Biochemist: The target is a DUF1573 domain-containing protein from Cytophagales: MKQVMKKSLIAVLCSLCTVSFAQQKQPFSTCSAAFIDSKMIVNLFQPTGQCRLSPKASGELTVKTIALSSTESKPLNKIPFTVAIRDKATNTLHMYSRKPMCQIPVQRVLANCKKGDNIVLLTVSNRYALPHNEILVK

The starting nanobody, numbered sequentially along its chain, is: QVQLVESGGGLVQPGGSLRLSCAASGFNISEDMMIWVRQAPGKGPEWIAYIFYYYIYYRDDSTKGRFTISRDNAKNTLYLQMTSLKPEDTALYYCARNPSIEDPNDYRGPGTQVTVSS

Predicted structure:
Amino acid sequence: MKQVMKKSLIAVLCSLCTVSFAQQKQPFSTCSAAFIDSKMIVNLFQPTGQCRLSPKASGELTVKTIALSSTESKPLNKIPFTVAIRDKATNTLHMYSRKPMCQIPVQRVLANCKKGDNIVLLTVSNRYALPHNEILVK
Amino acid sequence: QVQLVESGGGLVQPGGSLRLSCAASGFNISEDMMIWVRQAPGKGPEWIAYIFYYYIYYRDDSTKGRFTISRDNAKNTLYLQMTSLKPEDTALYYCARNPSIEDPNDYRGPGTQVTVSS
């Protein structure tokens, strides 16, 4: 570590990218999760948790902040998000809307999905972590 | 009104590096999903990377660890840092603003040629 700084003092500084500065230096202050109506979409709120929806699912899609404790994750407030669809065949992202929203009938998003696509939820602020932001359409 | 202009391409030897720039006007790149795309001779377009706010997505293994997308919001400019360039990276590289279902208008630049040859 010190030897790298001593040998590549200036060259290492030139390799730094600005793309991640805000993300690396401004950690998320609040956790969030995706819901259909009052039900959290992720099957288990852990790193291995999975989000899956039937193409016939209905209800209000929201993202809410979560109060975490050792025993529970309690939903608090809706936050703005936008939606993209990841096409399974091409792995491309197609934005549903550029404008952030606080809720959307999930069936409107699903009408633009094929089996195997992912619904990708994007919060517009790095203050809110959304660890389970991709929902598989099965 | 919306314009995207790429620069920084050229001829480079295998193993070399290039930094591509995409200057945007008529909109703020900080609020849109921006993409780098390339098109090699005789092939269809191939997306490389997306950036939206703090989200960054890279396509599969073909550019794995060699290409980095970034932006400078103050200059309204998108970047693609390319390293360890290979002859198969030869293509026209262009930036685009990703269309949406609610606004399907597709905005892209004319591109900048990258040629990797010894």

How does it sit?

Structural biologist: Its CDR2 covers target Leu93 and the stretch from Leu122 to Asn126, while CDR3 pairs with the backbone of target Met95 and Tyr96. Binder Asp32 and Asp103 form salt bridges with target Arg98. All structures and outcomes here are computed predictions, untested by experiment.

Biochemist: What does M33Y do in the binder's CDR1?

Structural biologist: It gives a predicted loss. Met33 rests against target Leu93 and Met95, where a rigid ring may fit less easily, though the variant cannot be placed reliably.

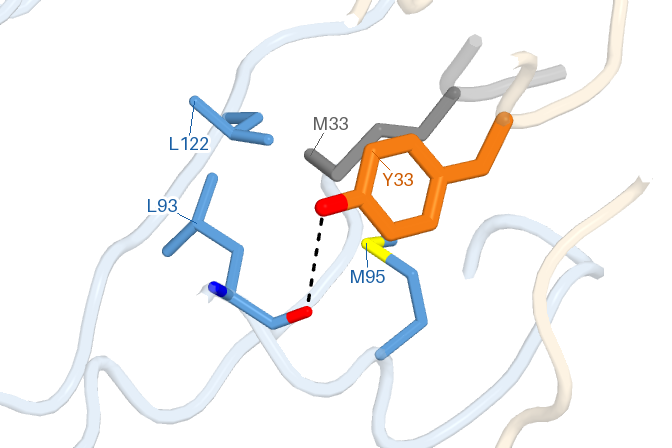
M33Y, with the old side chain gray, the new one orange, and target Leu93, Met95 and Leu122 blue. Each close-up shows one of several predicted models, with close polar atoms joined by dashes; the description keeps to bonds found in a majority of the models.

Biochemist: And Y50W, in CDR2?

Structural biologist: It scores below the starting design. Tyr50 touches target Leu93 and hydrogen-bonds to its backbone. Tryptophan's placement is uncertain, but losing the hydroxyl could matter.

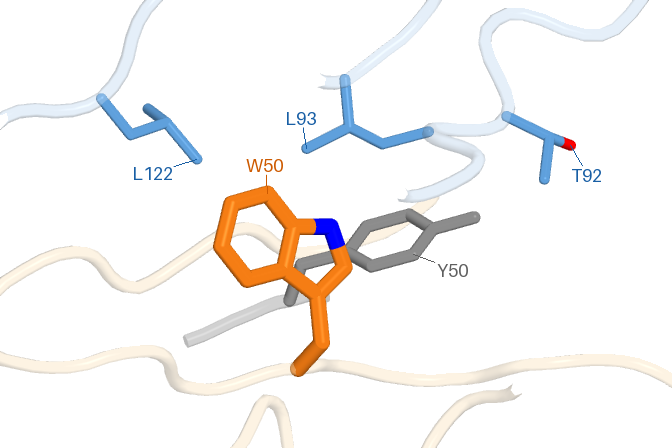
Y50W beside target Thr92, Leu93 and Leu122.

Biochemist: What about Y54R, in the same loop?

Structural biologist: A large predicted gain makes this the incumbent. Tyr54 lies against target Ser125 and Asn126, hydrogen-bonding to Thr123 and the Ser125 backbone. Arginine keeps those bonds and adds the backbones of target Thr123 and Tyr128. Its guanidinium plausibly suits the carbonyls there.

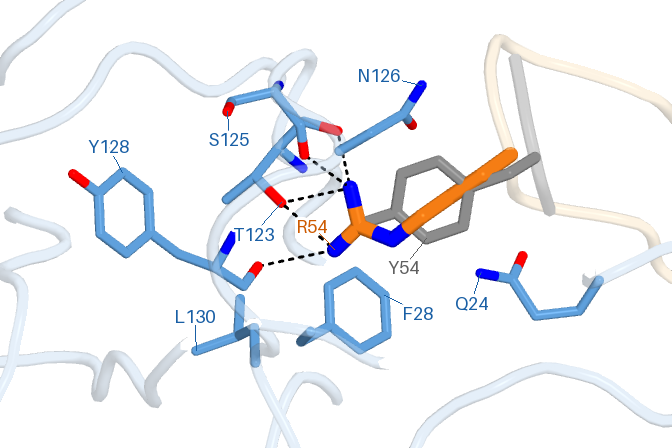
Y54R with target Thr123, Ser125, Asn126 and Tyr128.

Biochemist: Suppose Y53N comes with S100V, in CDR3?

Structural biologist: The modelled interface deteriorates. Asn53 trades packing against target Val124 for hydrogen bonds to Asn126 and the Thr123 and Val124 backbones. Val100 retains target Met95 and Ser97 and adds Arg98. Meanwhile, binder Phe52 loses target Met95, and binder Arg54 loses the Thr123 backbone. Neither substitution can be blamed alone.

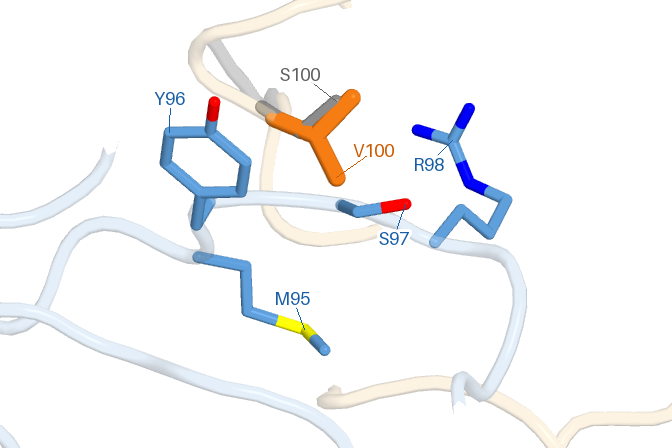
S100V alongside target Met95, Tyr96, Ser97 and Arg98.

Biochemist: How does R54F fare?

Structural biologist: It scores below the incumbent. Phenylalanine leans on target Ser125 and Asn126 but cannot make arginine's hydrogen bonds, which may matter in this background. Binder Tyr57 also loses contact with target Arg86.

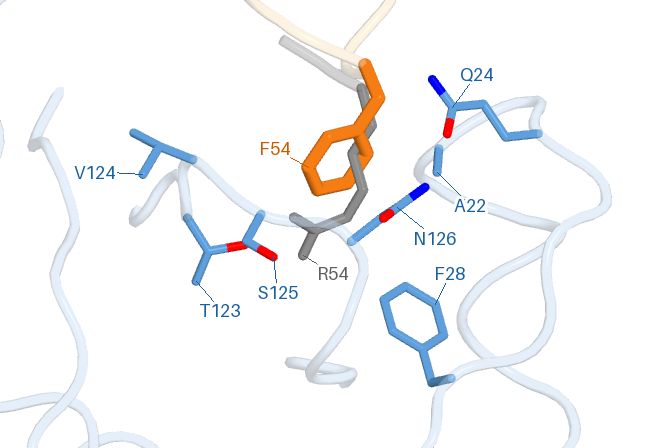
R54F near target Thr123, Val124, Ser125 and Asn126.

Biochemist: And Y50I with Y55F?

Structural biologist: That is a large predicted loss, with no dependable placement. Tyr55 normally touches target Leu122 and hydrogen-bonds to Thr123, while Tyr50 bonds to the target's Leu93 backbone. Both hydroxyls disappear, a possible cause, but their effects cannot be separated.

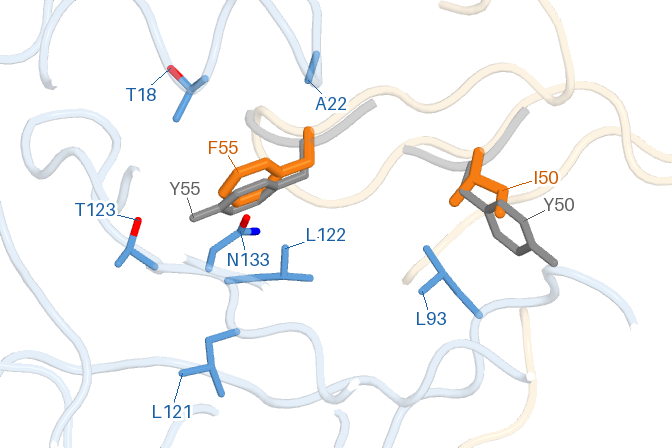
Y50I and Y55F with target Leu93, Leu122 and Thr123.

Biochemist: What about R54F together with N98D?

Structural biologist: The pair is expected to hurt badly, and its geometry is unresolved. Binder Asn98, in CDR3, hydrogen-bonds to the target's Leu93 backbone. Since R54F alone costs less, N98D seems to add damage, perhaps because aspartate's side chain cannot donate that bond.

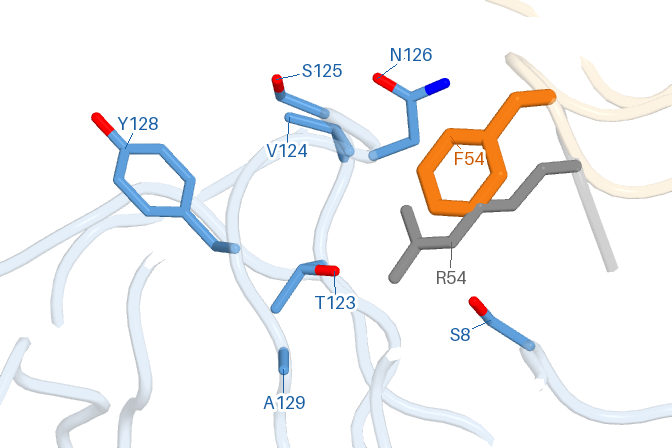
R54F beside target Thr123, Ser125, Asn126 and Tyr128.

Biochemist: What happens with D32E, in CDR1?

Structural biologist: It scores about level, so Asp32 stays. Glutamate preserves the salt bridge to target Arg98, suggesting some freedom in length.

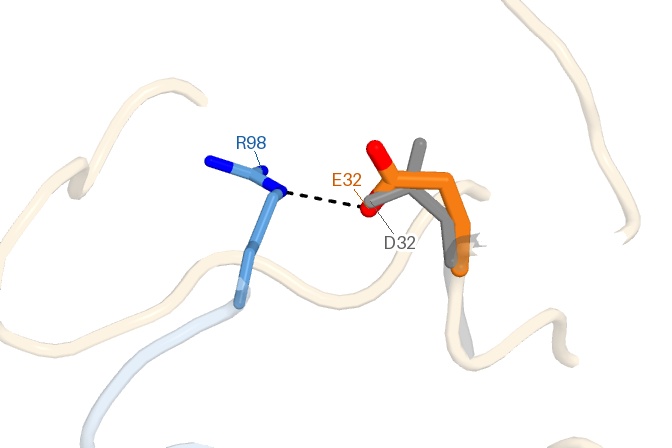
D32E with target Arg98.

Biochemist: And F52M with P99G?

Structural biologist: The modelled interface improves greatly, and both join Arg54 in the incumbent. Phe52 contacts target Thr82, Met95 and Leu122; methionine keeps only Leu122, but neighbouring binder Tyr53 gains target Thr82, Leu122 and Thr123. Position 99 only grazes the target before and after. Methionine may make room for Tyr53, or glycine may relax CDR3; neither is isolated.

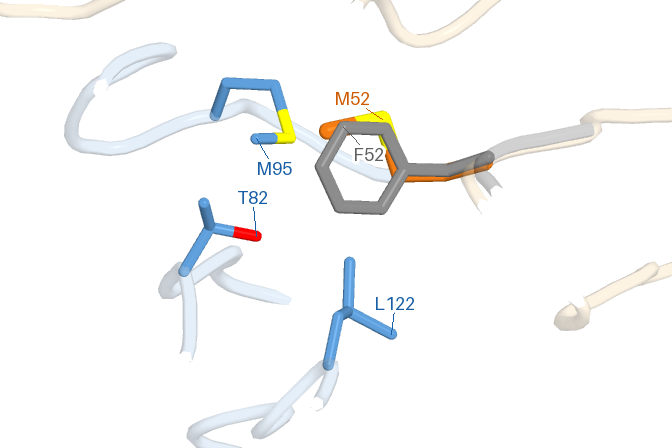
F52M among target Thr82, Met95 and Leu122.

Biochemist: How about D32W with M33Y?

Structural biologist: This design scores far below the incumbent and cannot be positioned with confidence. It removes the acid facing target Arg98 and replaces the methionine against target Leu93 and Met95. Lost charge and added bulk could both contribute.

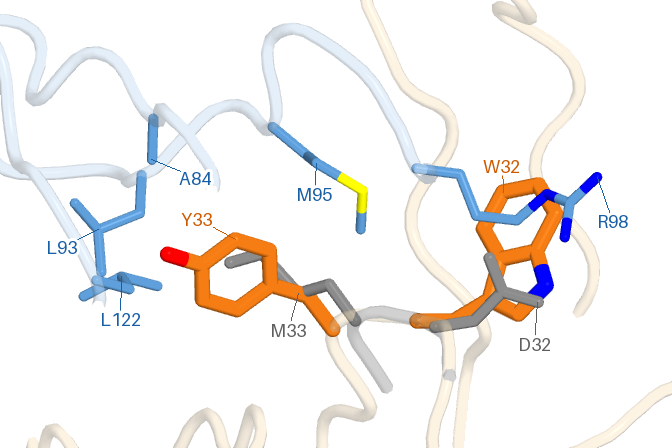
D32W and M33Y near target Leu93, Met95 and Arg98.

Biochemist: What does R97T do in CDR3?

Structural biologist: The prediction is essentially unchanged, and binder Arg97 stays. Threonine removes a positive charge near target Arg98 and hardly reaches that residue, while binder Asp32 and Asn105 gain contacts with it. Those changes do not explain the flat result.

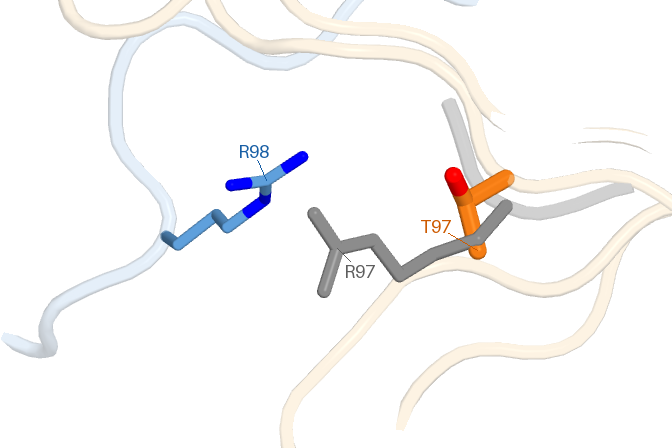
R97T beside target Arg98.

Biochemist: And D32K?

Structural biologist: It brings a large predicted loss. No reliable arrangement emerges, but lysine would replace the salt bridge to target Arg98 with repulsion. Given that glutamate is tolerated, negative charge appears important here.

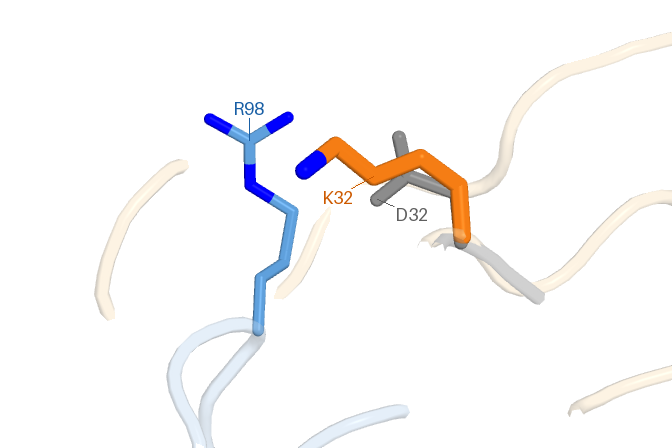
D32K with target Arg98.

Biochemist: What about Y53L with R59L, both in CDR2?

Structural biologist: Together they score far below the incumbent, leaving the new contacts uncertain. Tyr53 spans target Thr82 and Leu122 through Val124, whereas binder Arg59 has no consistent partner. Losing the ring is a plausible cause, though R59L could act indirectly.

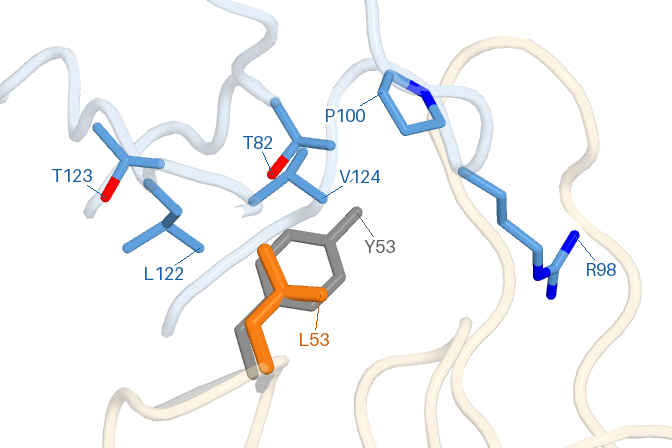
Y53L with target Thr82, Leu122, Thr123 and Val124.

Biochemist: How does R54F fare now that Met52 and Gly99 are present?

Structural biologist: It comes out roughly even, and Arg54 is retained. Phenylalanine again gives up hydrogen bonds and rests against target Ser125 and Asn126. The value of those bonds apparently depends on the surrounding binder residues.

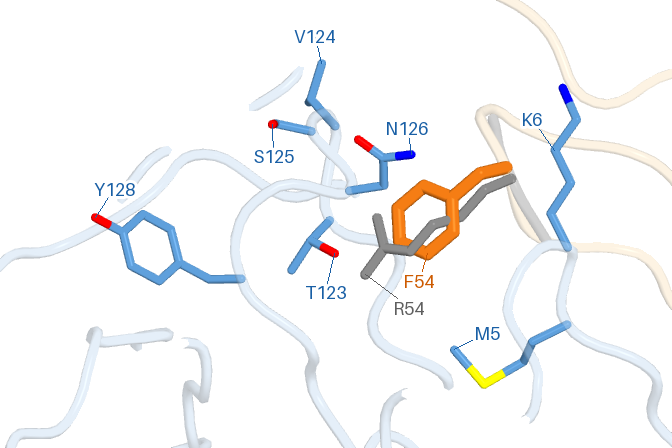
R54F alongside target Thr123 through Asn126 and Tyr128.

Biochemist: And Y55S?

Structural biologist: It is expected to hurt severely. The complex is too uncertain to read, but serine is probably too short to reproduce tyrosine's packing against target Leu122 and hydrogen bonding to Thr123.

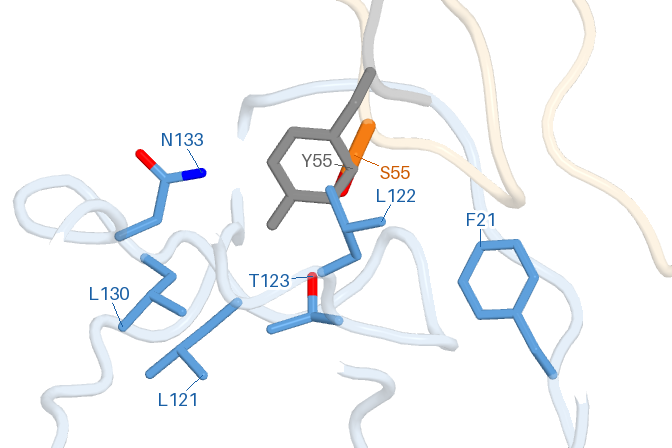
Y55S near target Leu121, Leu122 and Thr123.

Biochemist: What happens with Y53H and R54I?

Structural biologist: The modelled interface deteriorates sharply. His53 keeps target Thr123 and Val124 but loses Thr82 and Leu122. Ile54 touches target Asn126 without arginine's hydrogen bonds. The binder shifts, and its framework Trp47 leaves target Asn91. Either substitution could contribute.

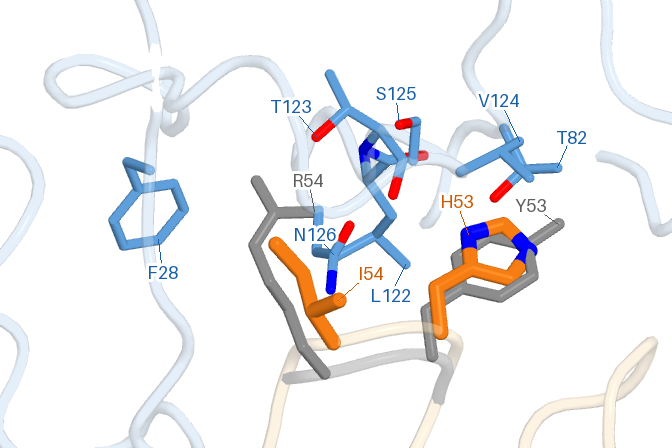
Y53H and R54I with target Thr82 and Leu122 through Asn126.

Biochemist: And Y55L?

Structural biologist: The predicted loss is large. Leucine keeps target Leu122 but loses Thr123, as do binder Tyr53 and Arg54 as the nanobody moves. New contacts, from binder Met52 to target Met95 and binder Tyr57 to target Asn91, apparently cannot compensate. Tyr55 may anchor the loop.

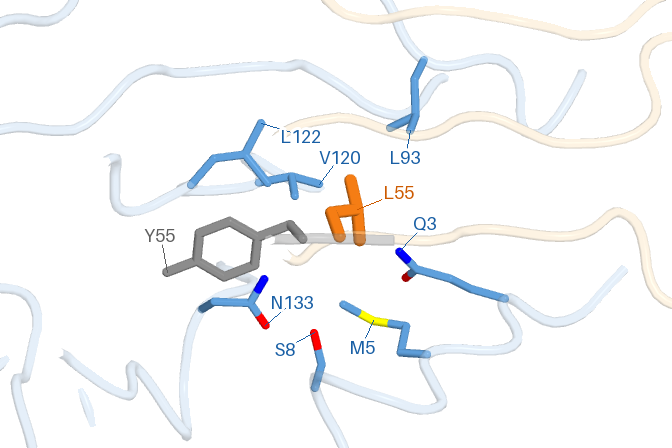
Y55L beside target Leu93, Val120 and Leu122.

Biochemist: Which design is best overall?

Structural biologist: The one carrying F52M, Y54R and P99G, which scores far above the start and has a confidently modelled interface: QVQLVESGGGLVQPGGSLRLSCAASGFNISEDMMIWVRQAPGKGPEWIAYIMYRYIYYRDDSTKGRFTISRDNAKNTLYLQMTSLKPEDTALYYCARNGSIEDPNDYRGPGTQVTVSS

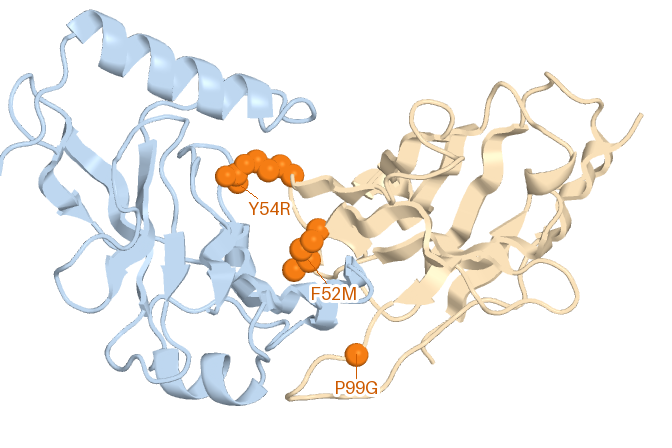
The final complex, with the target pale blue, the binder pale orange and side chains differing from the start as orange spheres.

Biochemist: So what does this target want from a binder?

Structural biologist: The predictions favor a CDR2 that combines packing with hydrogen bonding: Tyr50 at target Leu93, and Tyr53 and Tyr55 around target Leu122 and Thr123. Binder Arg54 suits the nearby target backbone, although phenylalanine does about as well once the favorable Met52 and Gly99 pair is present.

They also favor an acid at binder position 32 facing target Arg98, flexible methionine at 33 and probably asparagine at 98, with CDR3 still paired to the backbone of target Met95 and Tyr96. They argue against positive charge at binder position 32, bulkier rings at 33 or 50, and smaller side chains at 55 and, less certainly, 53.